A nanobody against a Streptomyces acyl carrier protein

A phenylalanine, the only aromatic residue of the binding site, sits on a helix of the target, an acyl carrier protein from Streptomyces. It shares the site with aliphatic side chains and several acidic ones. Every structure and binding effect described here comes from computation, not measurement.

The target sequence is: MTTDTTPHSRAYDLLASVLSNKFEVPSEAIVPTATFEQLDLDSLAVVELFVVLTEELGIEVQDGEADPDLTLAGVADLIAEAVKP

The starting nanobody is: QLQLVESGGGLVQAGGSMRLSCAASGFSDINAMGWHRQAPGKQRELVAKIVRILANYDDSVKGRFTISRDNTKNTVYLQMNSLKVEDTAVYYCAAGEGPMGEEFDYWGQGTQVTVSS

Structure prediction before any mutation:
């Protein structure tokens, strides 16, 4: 587990926590290179995941689809960029 | 040539609404677009930005302003409701191209929004 305090690492840690706690993704499957398909999350689950994440962070999710090829690291990058002032 | 062209500014009465548009041309892949504003004698400040499907707002405009991006992803809008005199500023469109980064590399010329009491 990373101890880096960068916006990316904070976003990644939150993402991993939500996947484990709310979506029952096994912790051993939660790695930076994983995609949502590899975690067996369908498009509805992914929308719900973004809603949960954005509510925790005080940002909003718009209508649209996230890139299905995004890894968890890529998602953390998007979140980190969005939360920066 | 890469260009951002704002439109929609003007004079509006307090409590009113206004919609700003920003058309981007010449960009190959726009990751982030946003609106900043600068009131006289103040520093330019972020109003709202959108990174792919994620939107973030300055606290002073949450619940009143909505940023959106059209299906082509090269035009961004700012719907401004319940306008206040303190919203008076020049509003600038900004865009960042390429992979993840926090920098807005391209800026429009700005459009004046004036809110009268």
């Amino acid at each position: 587990m990373t101890t880096d305090t960068t916006p990316h690492s904070r976003a990644y840690d939150l993402l991993a926590s939500v996947l484990s706690n709310k979506f029952e993704v096994p912790s051993e499957a939660i790695v930076p290179t994983a995609t949502f398909e590899q975690l067996d999350l369908d498009s509805l689950a992914v929308v719900e995941l973004f809603v949960v994440l954005t509510e925790e962070l005080g940002i909003e999710v718009q209508d649209g689809e996230a890139d299905p090829d995004l890894t968890l690291a890529g998602v953390a990058d998007l979140i980190a960029e969005a939360v920066k002032p | 040539q890469l260009q951002l062209v704002e439109s929609g500014g003007g004079l509006v009465q307090a409590g009113g609404s206004m919609r700003l548009s920003c058309a981007a041309s010449g960009f190959s892949d726009i990751n982030a677009m946003g609106w900043h504003r600068q009131a006289p004698g103040k520093q330019r400040e972020l109003v709202a930005k959108i990174v792919r499907i994620l939107a973030n707002y300055d606290d002073s405009v949450k619940g009143r302003f909505t940023i959106s991006r059209d299906n082509t992803k090269n035009t961004v809008y700012l719907q401004m409701n319940s306008l206040k005199v303190e919203d008076t500023a020049v509003y600038y469109c900004a865009a960042g191209e390429g992979p993840m980064g926090e920098e807005f590399d391209y800026w429009g010329q700005g459009t004046q929004v004036t809110v009268s009491s």

Both chains are numbered sequentially, without an antibody scheme. At the start, the binder's CDR2 makes most of the contacts, with Leu54 reaching target Phe50, and Ile53 and Ala55 pairing with the backbone of target Gln62 and Glu60. Each variant is built on the running best, initially this design.

With Ala55 to Leu in CDR2 and Glu102 to Tyr in CDR3 applied, predicted binding is enhanced. Leu55 keeps the backbone hydrogen bond and now rests against target Glu60 as well as Gln62. Glu102 only grazes target Glu81 and Lys84, whereas Tyr102 lies against Asp77, Leu78 and Glu81. Added packing and less negative charge near an acidic helix may both help. Neither substitution can be credited alone, and both are carried forward.

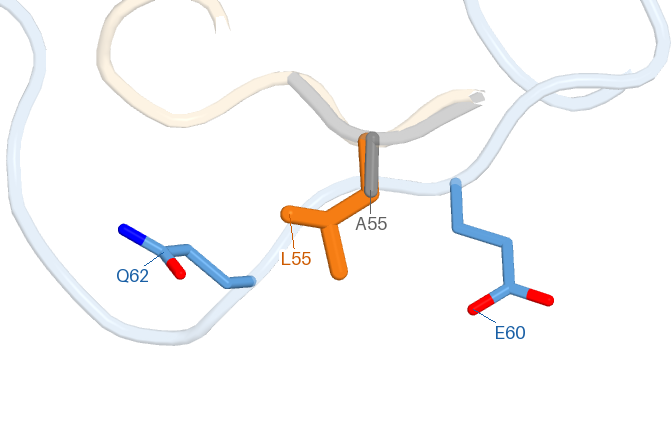
Binder Ala55 to Leu is shown with the old side chain gray, the new one orange, and target Glu60 and Gln62 blue. In every panel, a dashed line is a polar contact in that particular model; only those that persist from model to model count as bonds in the text.

Combining Ile53 to His and Leu54 to Lys in CDR2 with Glu103 to His in CDR3 leaves the nanobody a much weaker binder in the prediction. No reliable complex emerges. Although Glu103 no longer places a like charge near target Glu81, two hydrophobic side chains that touch target Phe50 and Val61 become polar. Burying lysine there is a plausible cost.

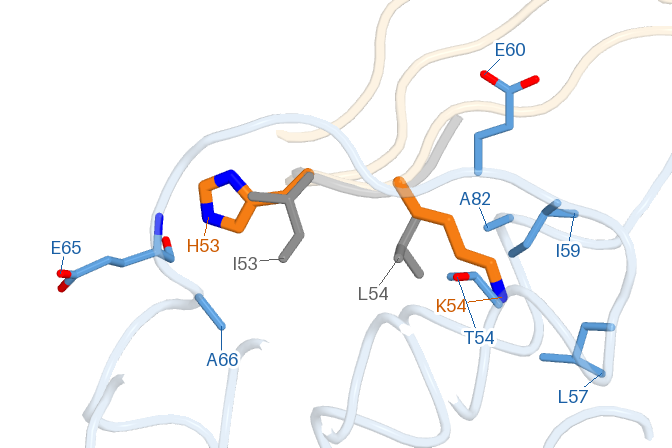
Binder Leu54 to Lys and Ile53 to His are laid onto the earlier pose, with target Ile59, Glu60, Ala66 and Ala82.

It would seem that Leu54 to Ile leaves computed affinity far lower, with no dependable pose. Leucine nestles among target Phe50, Ile59, Val61, Leu78, Ile79 and Ala82. Isoleucine has the same size but branches nearer the backbone, which suggests that shape matters in this pocket as well as hydrophobicity.

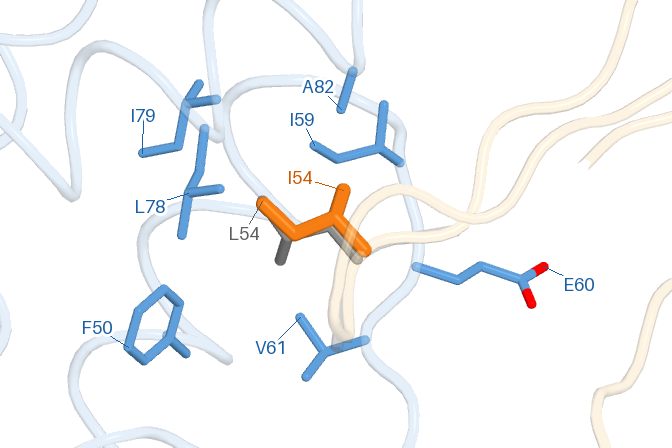
Binder Leu54 to Ile is shown among target Phe50, Ile59, Leu78, Ile79 and Ala82.

The Lys49 to Tyr variant, altered in CDR2, is expected to bind far less tightly than the running best and cannot be placed with confidence. Lysine touches target Ala82 and hydrogen bonds to the backbone of Glu81 and Lys84. An ammonium group suits the exposed carbonyls at a helix end, and a rigid phenol probably cannot replace it.

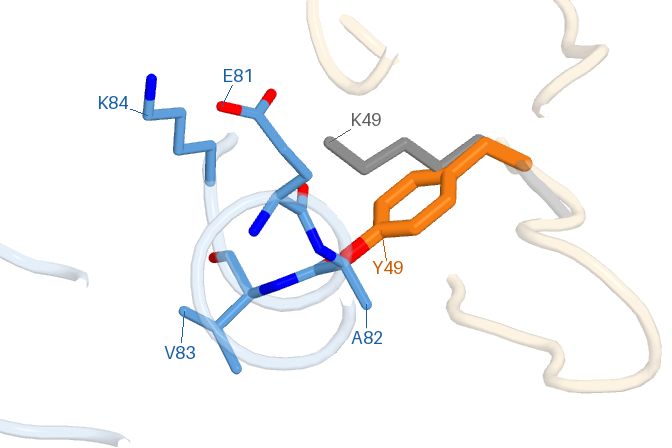
Binder Lys49 to Tyr is laid onto the earlier pose beside target Glu81, Ala82, Val83 and Lys84.

Modelled affinity after Val51 to Phe and Arg52 to His in CDR2, with Met100 to Tyr in CDR3, stands far below that of the running best. Beforehand, Val51 fits against target Leu78, Glu81 and Ala82, Arg52 meets target Gln62 and Leu78, and Met100 has no lasting contact. A ring at position 51 may crowd the helix, but with three substitutions and no trustworthy pose, the cause remains open.

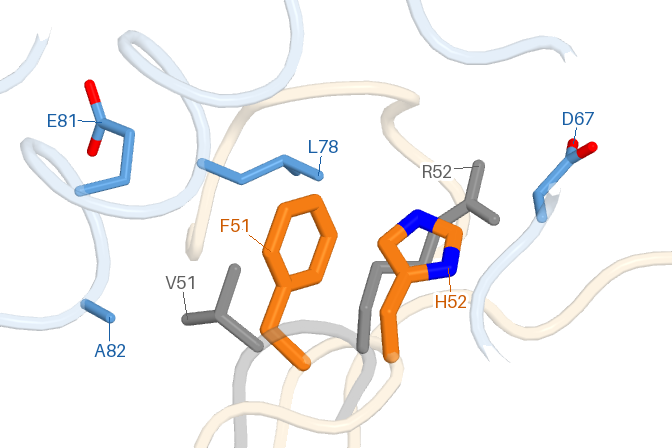
Binder Val51 to Phe and Arg52 to His are shown with target Asp67, Leu78, Glu81 and Ala82.

For Ala32 to Arg in CDR1, together with Arg52 to Tyr and Glu103 to Asp, the prediction is an affinity gain. Where alanine has no steady partner, Arg32 forms a salt bridge with target Glu81. Tyr52 keeps the contact with target Leu78, adds Ala66 and Leu70, and hydrogen bonds to the Asp67 backbone in place of the earlier bond to Gln62. The shorter Asp103 brushes target Lys84 and no longer crowds Glu81 with a like charge. Better charge matching may explain the gain, and all three substitutions are kept.

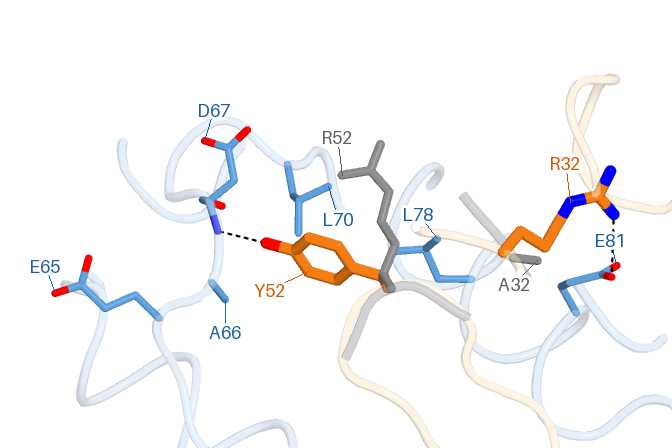
Binder Arg52 to Tyr and Ala32 to Arg are shown with target Ala66, Asp67, Leu70, Leu78 and Glu81.

With Gly96 to Ala applied in CDR3, binding is predicted to improve. Glycine makes no regular contact, and alanine only skims target Glu81. Binder Ile53 regains its contact with target Ala66, while Tyr52 loses target Asp67 and Leu70, and Arg32 keeps its salt bridge but not its packing. These contacts do not explain the gain, though alanine may stiffen the loop. Ala96 joins the running best.

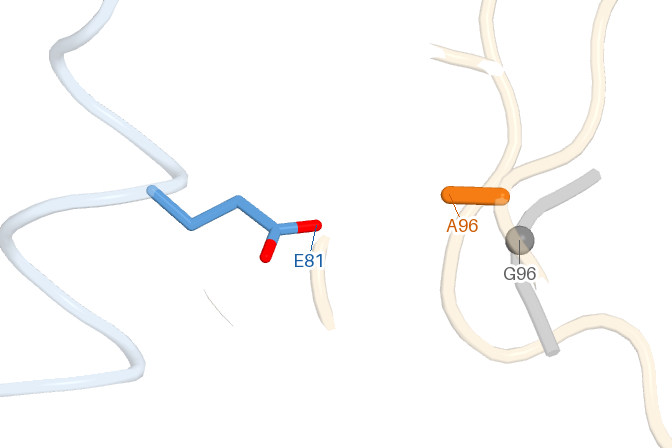
Binder Gly96 to Ala is shown near target Glu81.

Pairing Val51 to Tyr with Gly101 to His in CDR3 leaves a far weaker predicted binder. Tyr51 still touches target Glu81 and Ala82 but loses Leu78. The backbone of Gly101 hydrogen bonds to target Glu81 and Lys84, and that of His101 only to Glu81. New contacts from binder Asn56 and Tyr102 evidently do not compensate. Either ring may be too bulky for its place.

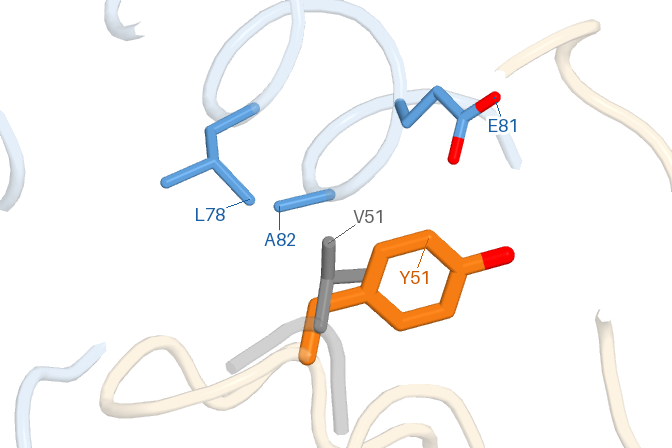
Binder Val51 to Tyr is shown with target Leu78, Glu81 and Ala82.

It appears that Arg32 to Met with Leu55 to Glu leaves modelled affinity much lower, and no convincing complex is found. Methionine cannot form the salt bridge to target Glu81, and glutamate would put a negative charge where leucine rests on target Glu60. Both plausibly worsen the match to an acidic surface.

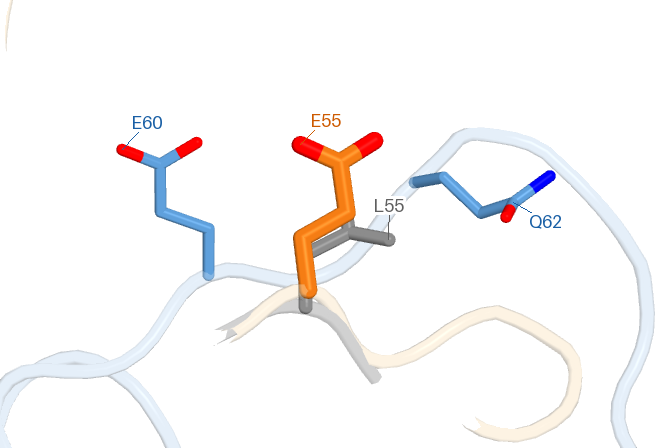
Binder Leu55 to Glu is laid onto the earlier pose beside target Glu60 and Gln62.

The variant carrying Tyr52 to Asp and Tyr57 to Arg, both in CDR2, is computed to bind far less tightly than the running best. The binder shifts on the target. Asp52 still meets target Leu78, a poor partner for a carboxylate, while Arg57 gives up tyrosine's packing on target Glu60 and scarcely reaches Gln62. Positive charge near an acidic residue does not guarantee a salt bridge.

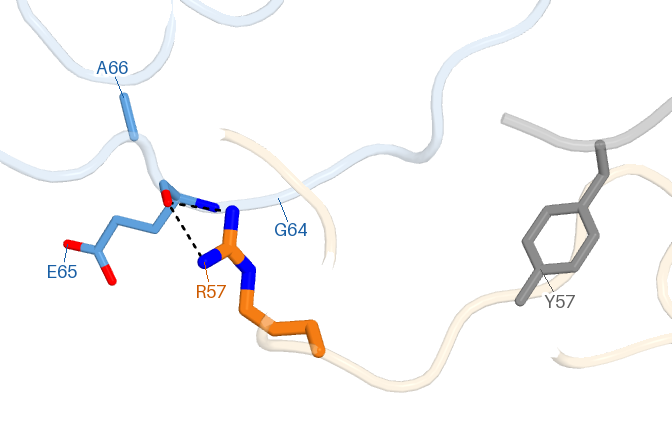
Binder Tyr57 to Arg is shown with target Gly64, Glu65 and Ala66, the old binder laid onto the new pose.

Expected affinity after Leu54 to Ile, Leu55 to Tyr and Met100 to Lys falls far below that of the running best. Ile54 touches the same pocket residues as leucine, and Tyr55 keeps its backbone bond to target Glu60 but loses the packing there. Met100 by now lies against target Asp77, Leu78 and Glu81, none of which lysine holds. These losses may contribute, although Ile54 alone was already very costly in an earlier design.

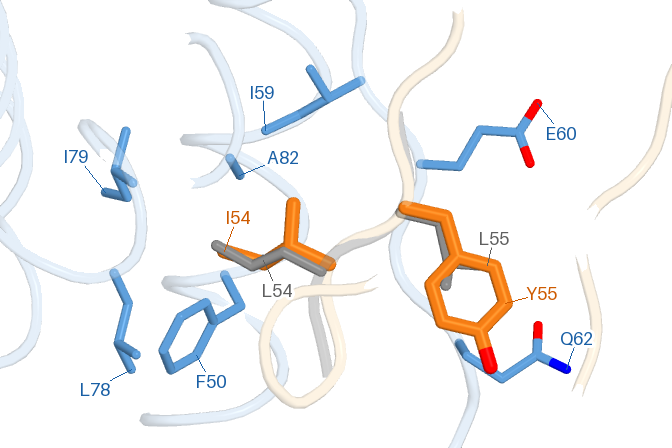
Binder Leu54 to Ile and Leu55 to Tyr are shown with target Phe50, Ile59, Glu60, Gln62 and Leu78.

For Leu54 to Trp, the calculation signals a large affinity loss. Tryptophan retains target Phe50, Ile59 and Ile79 but loses Leu78 and Ala82. The neighbouring Ile53 also loses packing, and the binder's framework Lys62 loses its hydrogen bond to target Gly58. The indole seems too large to sit in the pocket without disturbing its surroundings.

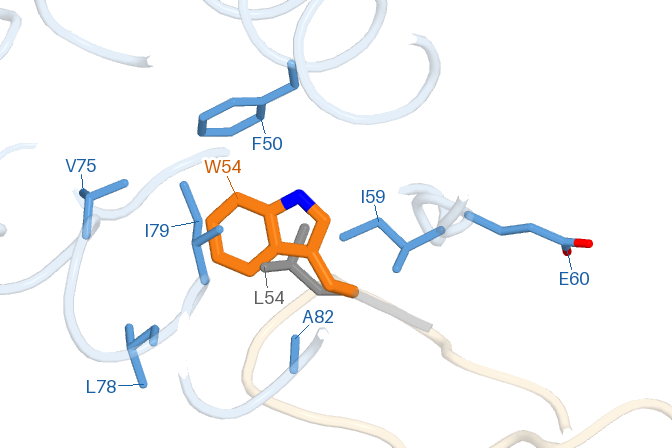
Binder Leu54 to Trp is shown among target Phe50, Ile59, Leu78, Ile79 and Ala82.

With Ile53 to Leu applied, predicted binding is roughly maintained. Leucine keeps the backbone bond to target Gln62 and the packing on Gln62 and Ala66, while trading Phe50 and Val61 for Gly64. This position appears less particular about branching than position 54. With no clear gain, Ile53 stays.

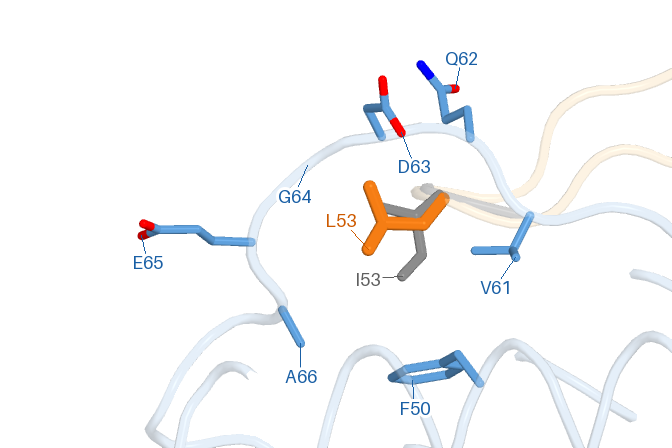
Binder Ile53 to Leu is shown with target Phe50, Val61, Gln62, Gly64 and Ala66.

Ile53 to Ser together with Met100 to Phe leaves the nanobody a weaker binder in the model. Serine preserves the backbone bond but loses all packing on target Phe50, Val61, Gln62 and Ala66. Phe100 holds target Asp77 and Leu78 but not Glu81. Lost hydrophobic surface at position 53 is a likely cause, though the two effects cannot be separated.

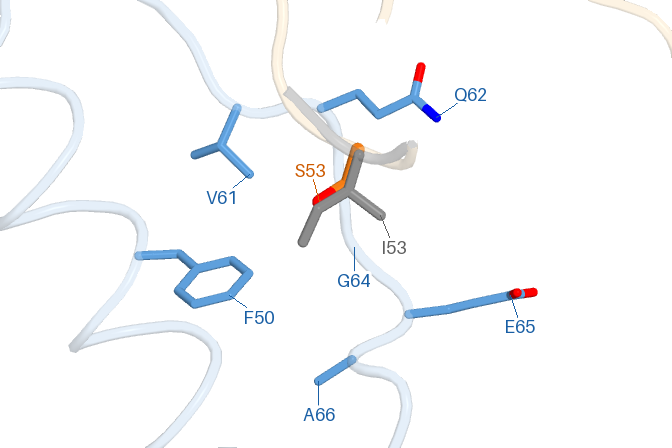
Binder Ile53 to Ser is shown with target Phe50, Val61, Gln62 and Ala66.

It would seem that Arg32 to Thr leaves predicted affinity lower. Threonine hardly reaches target Glu81, so the salt bridge disappears. Binder Ile53 and Met100 also lose packing, although Tyr52 recovers target Asp67 and Leu70. As a single substitution, this supports a contribution from arginine itself, probably through its charge and reach.

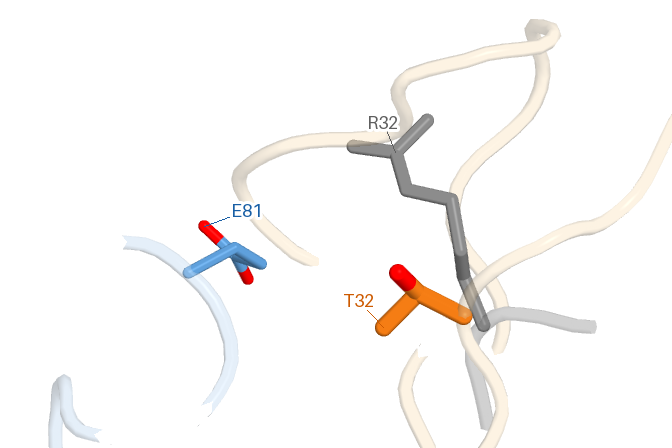
Binder Arg32 to Thr is shown beside target Glu81.

The Val51 to Asp variant is predicted to bind far less tightly than the running best, and its placement is uncertain. Aspartate would press a charge against target Leu78 and Ala82, where valine packs, and beside the like charge of Glu81. Loss of hydration and repulsion probably both count against it.

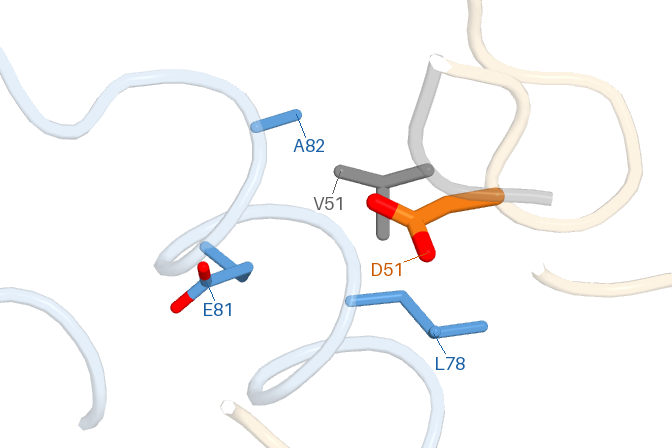
Binder Val51 to Asp is shown with target Leu78, Glu81 and Ala82.

The best design overall carries Ala32 to Arg, Arg52 to Tyr, Ala55 to Leu, Gly96 to Ala, Glu102 to Tyr and Glu103 to Asp. It is predicted to bind far better than the start, with a confidently modelled interface.

Its sequence is: QLQLVESGGGLVQAGGSMRLSCAASGFSDINRMGWHRQAPGKQRELVAKIVYILLNYDDSVKGRFTISRDNTKNTVYLQMNSLKVEDTAVYYCAAAEGPMGYDFDYWGQGTQVTVSS

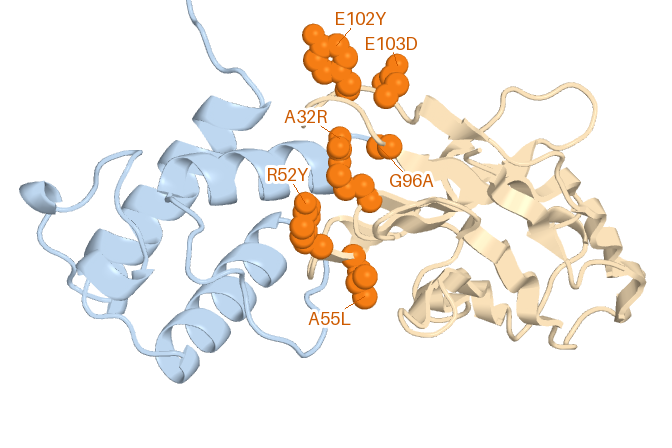
The whole final complex is shown with the target pale blue, the binder pale orange, and side chains that differ from the start as orange spheres.

The predictions favor a binder whose CDR2 pairs with the backbone of target Glu60 and Gln62 and fills the pocket beside Phe50 with Leu54. Around that leucine they favor a small hydrophobic Val51, isoleucine or leucine at position 53, and Lys49 at the end of the target helix. Binder Tyr52, Leu55, Tyr57 and Met100 add packing, though none is tested alone, and alanine is preferred to glycine at position 96. Charges are favored where they have partners, with Arg32 facing target Glu81 and, less certainly, Asp103 bridging to target Lys84. The predictions argue against reshaping or enlarging Leu54, replacing Lys49 with tyrosine, or putting an acid at position 51. Combined substitutions also caution against rings at position 51, polar side chains at 53 and 54, and acids at 52 and 55.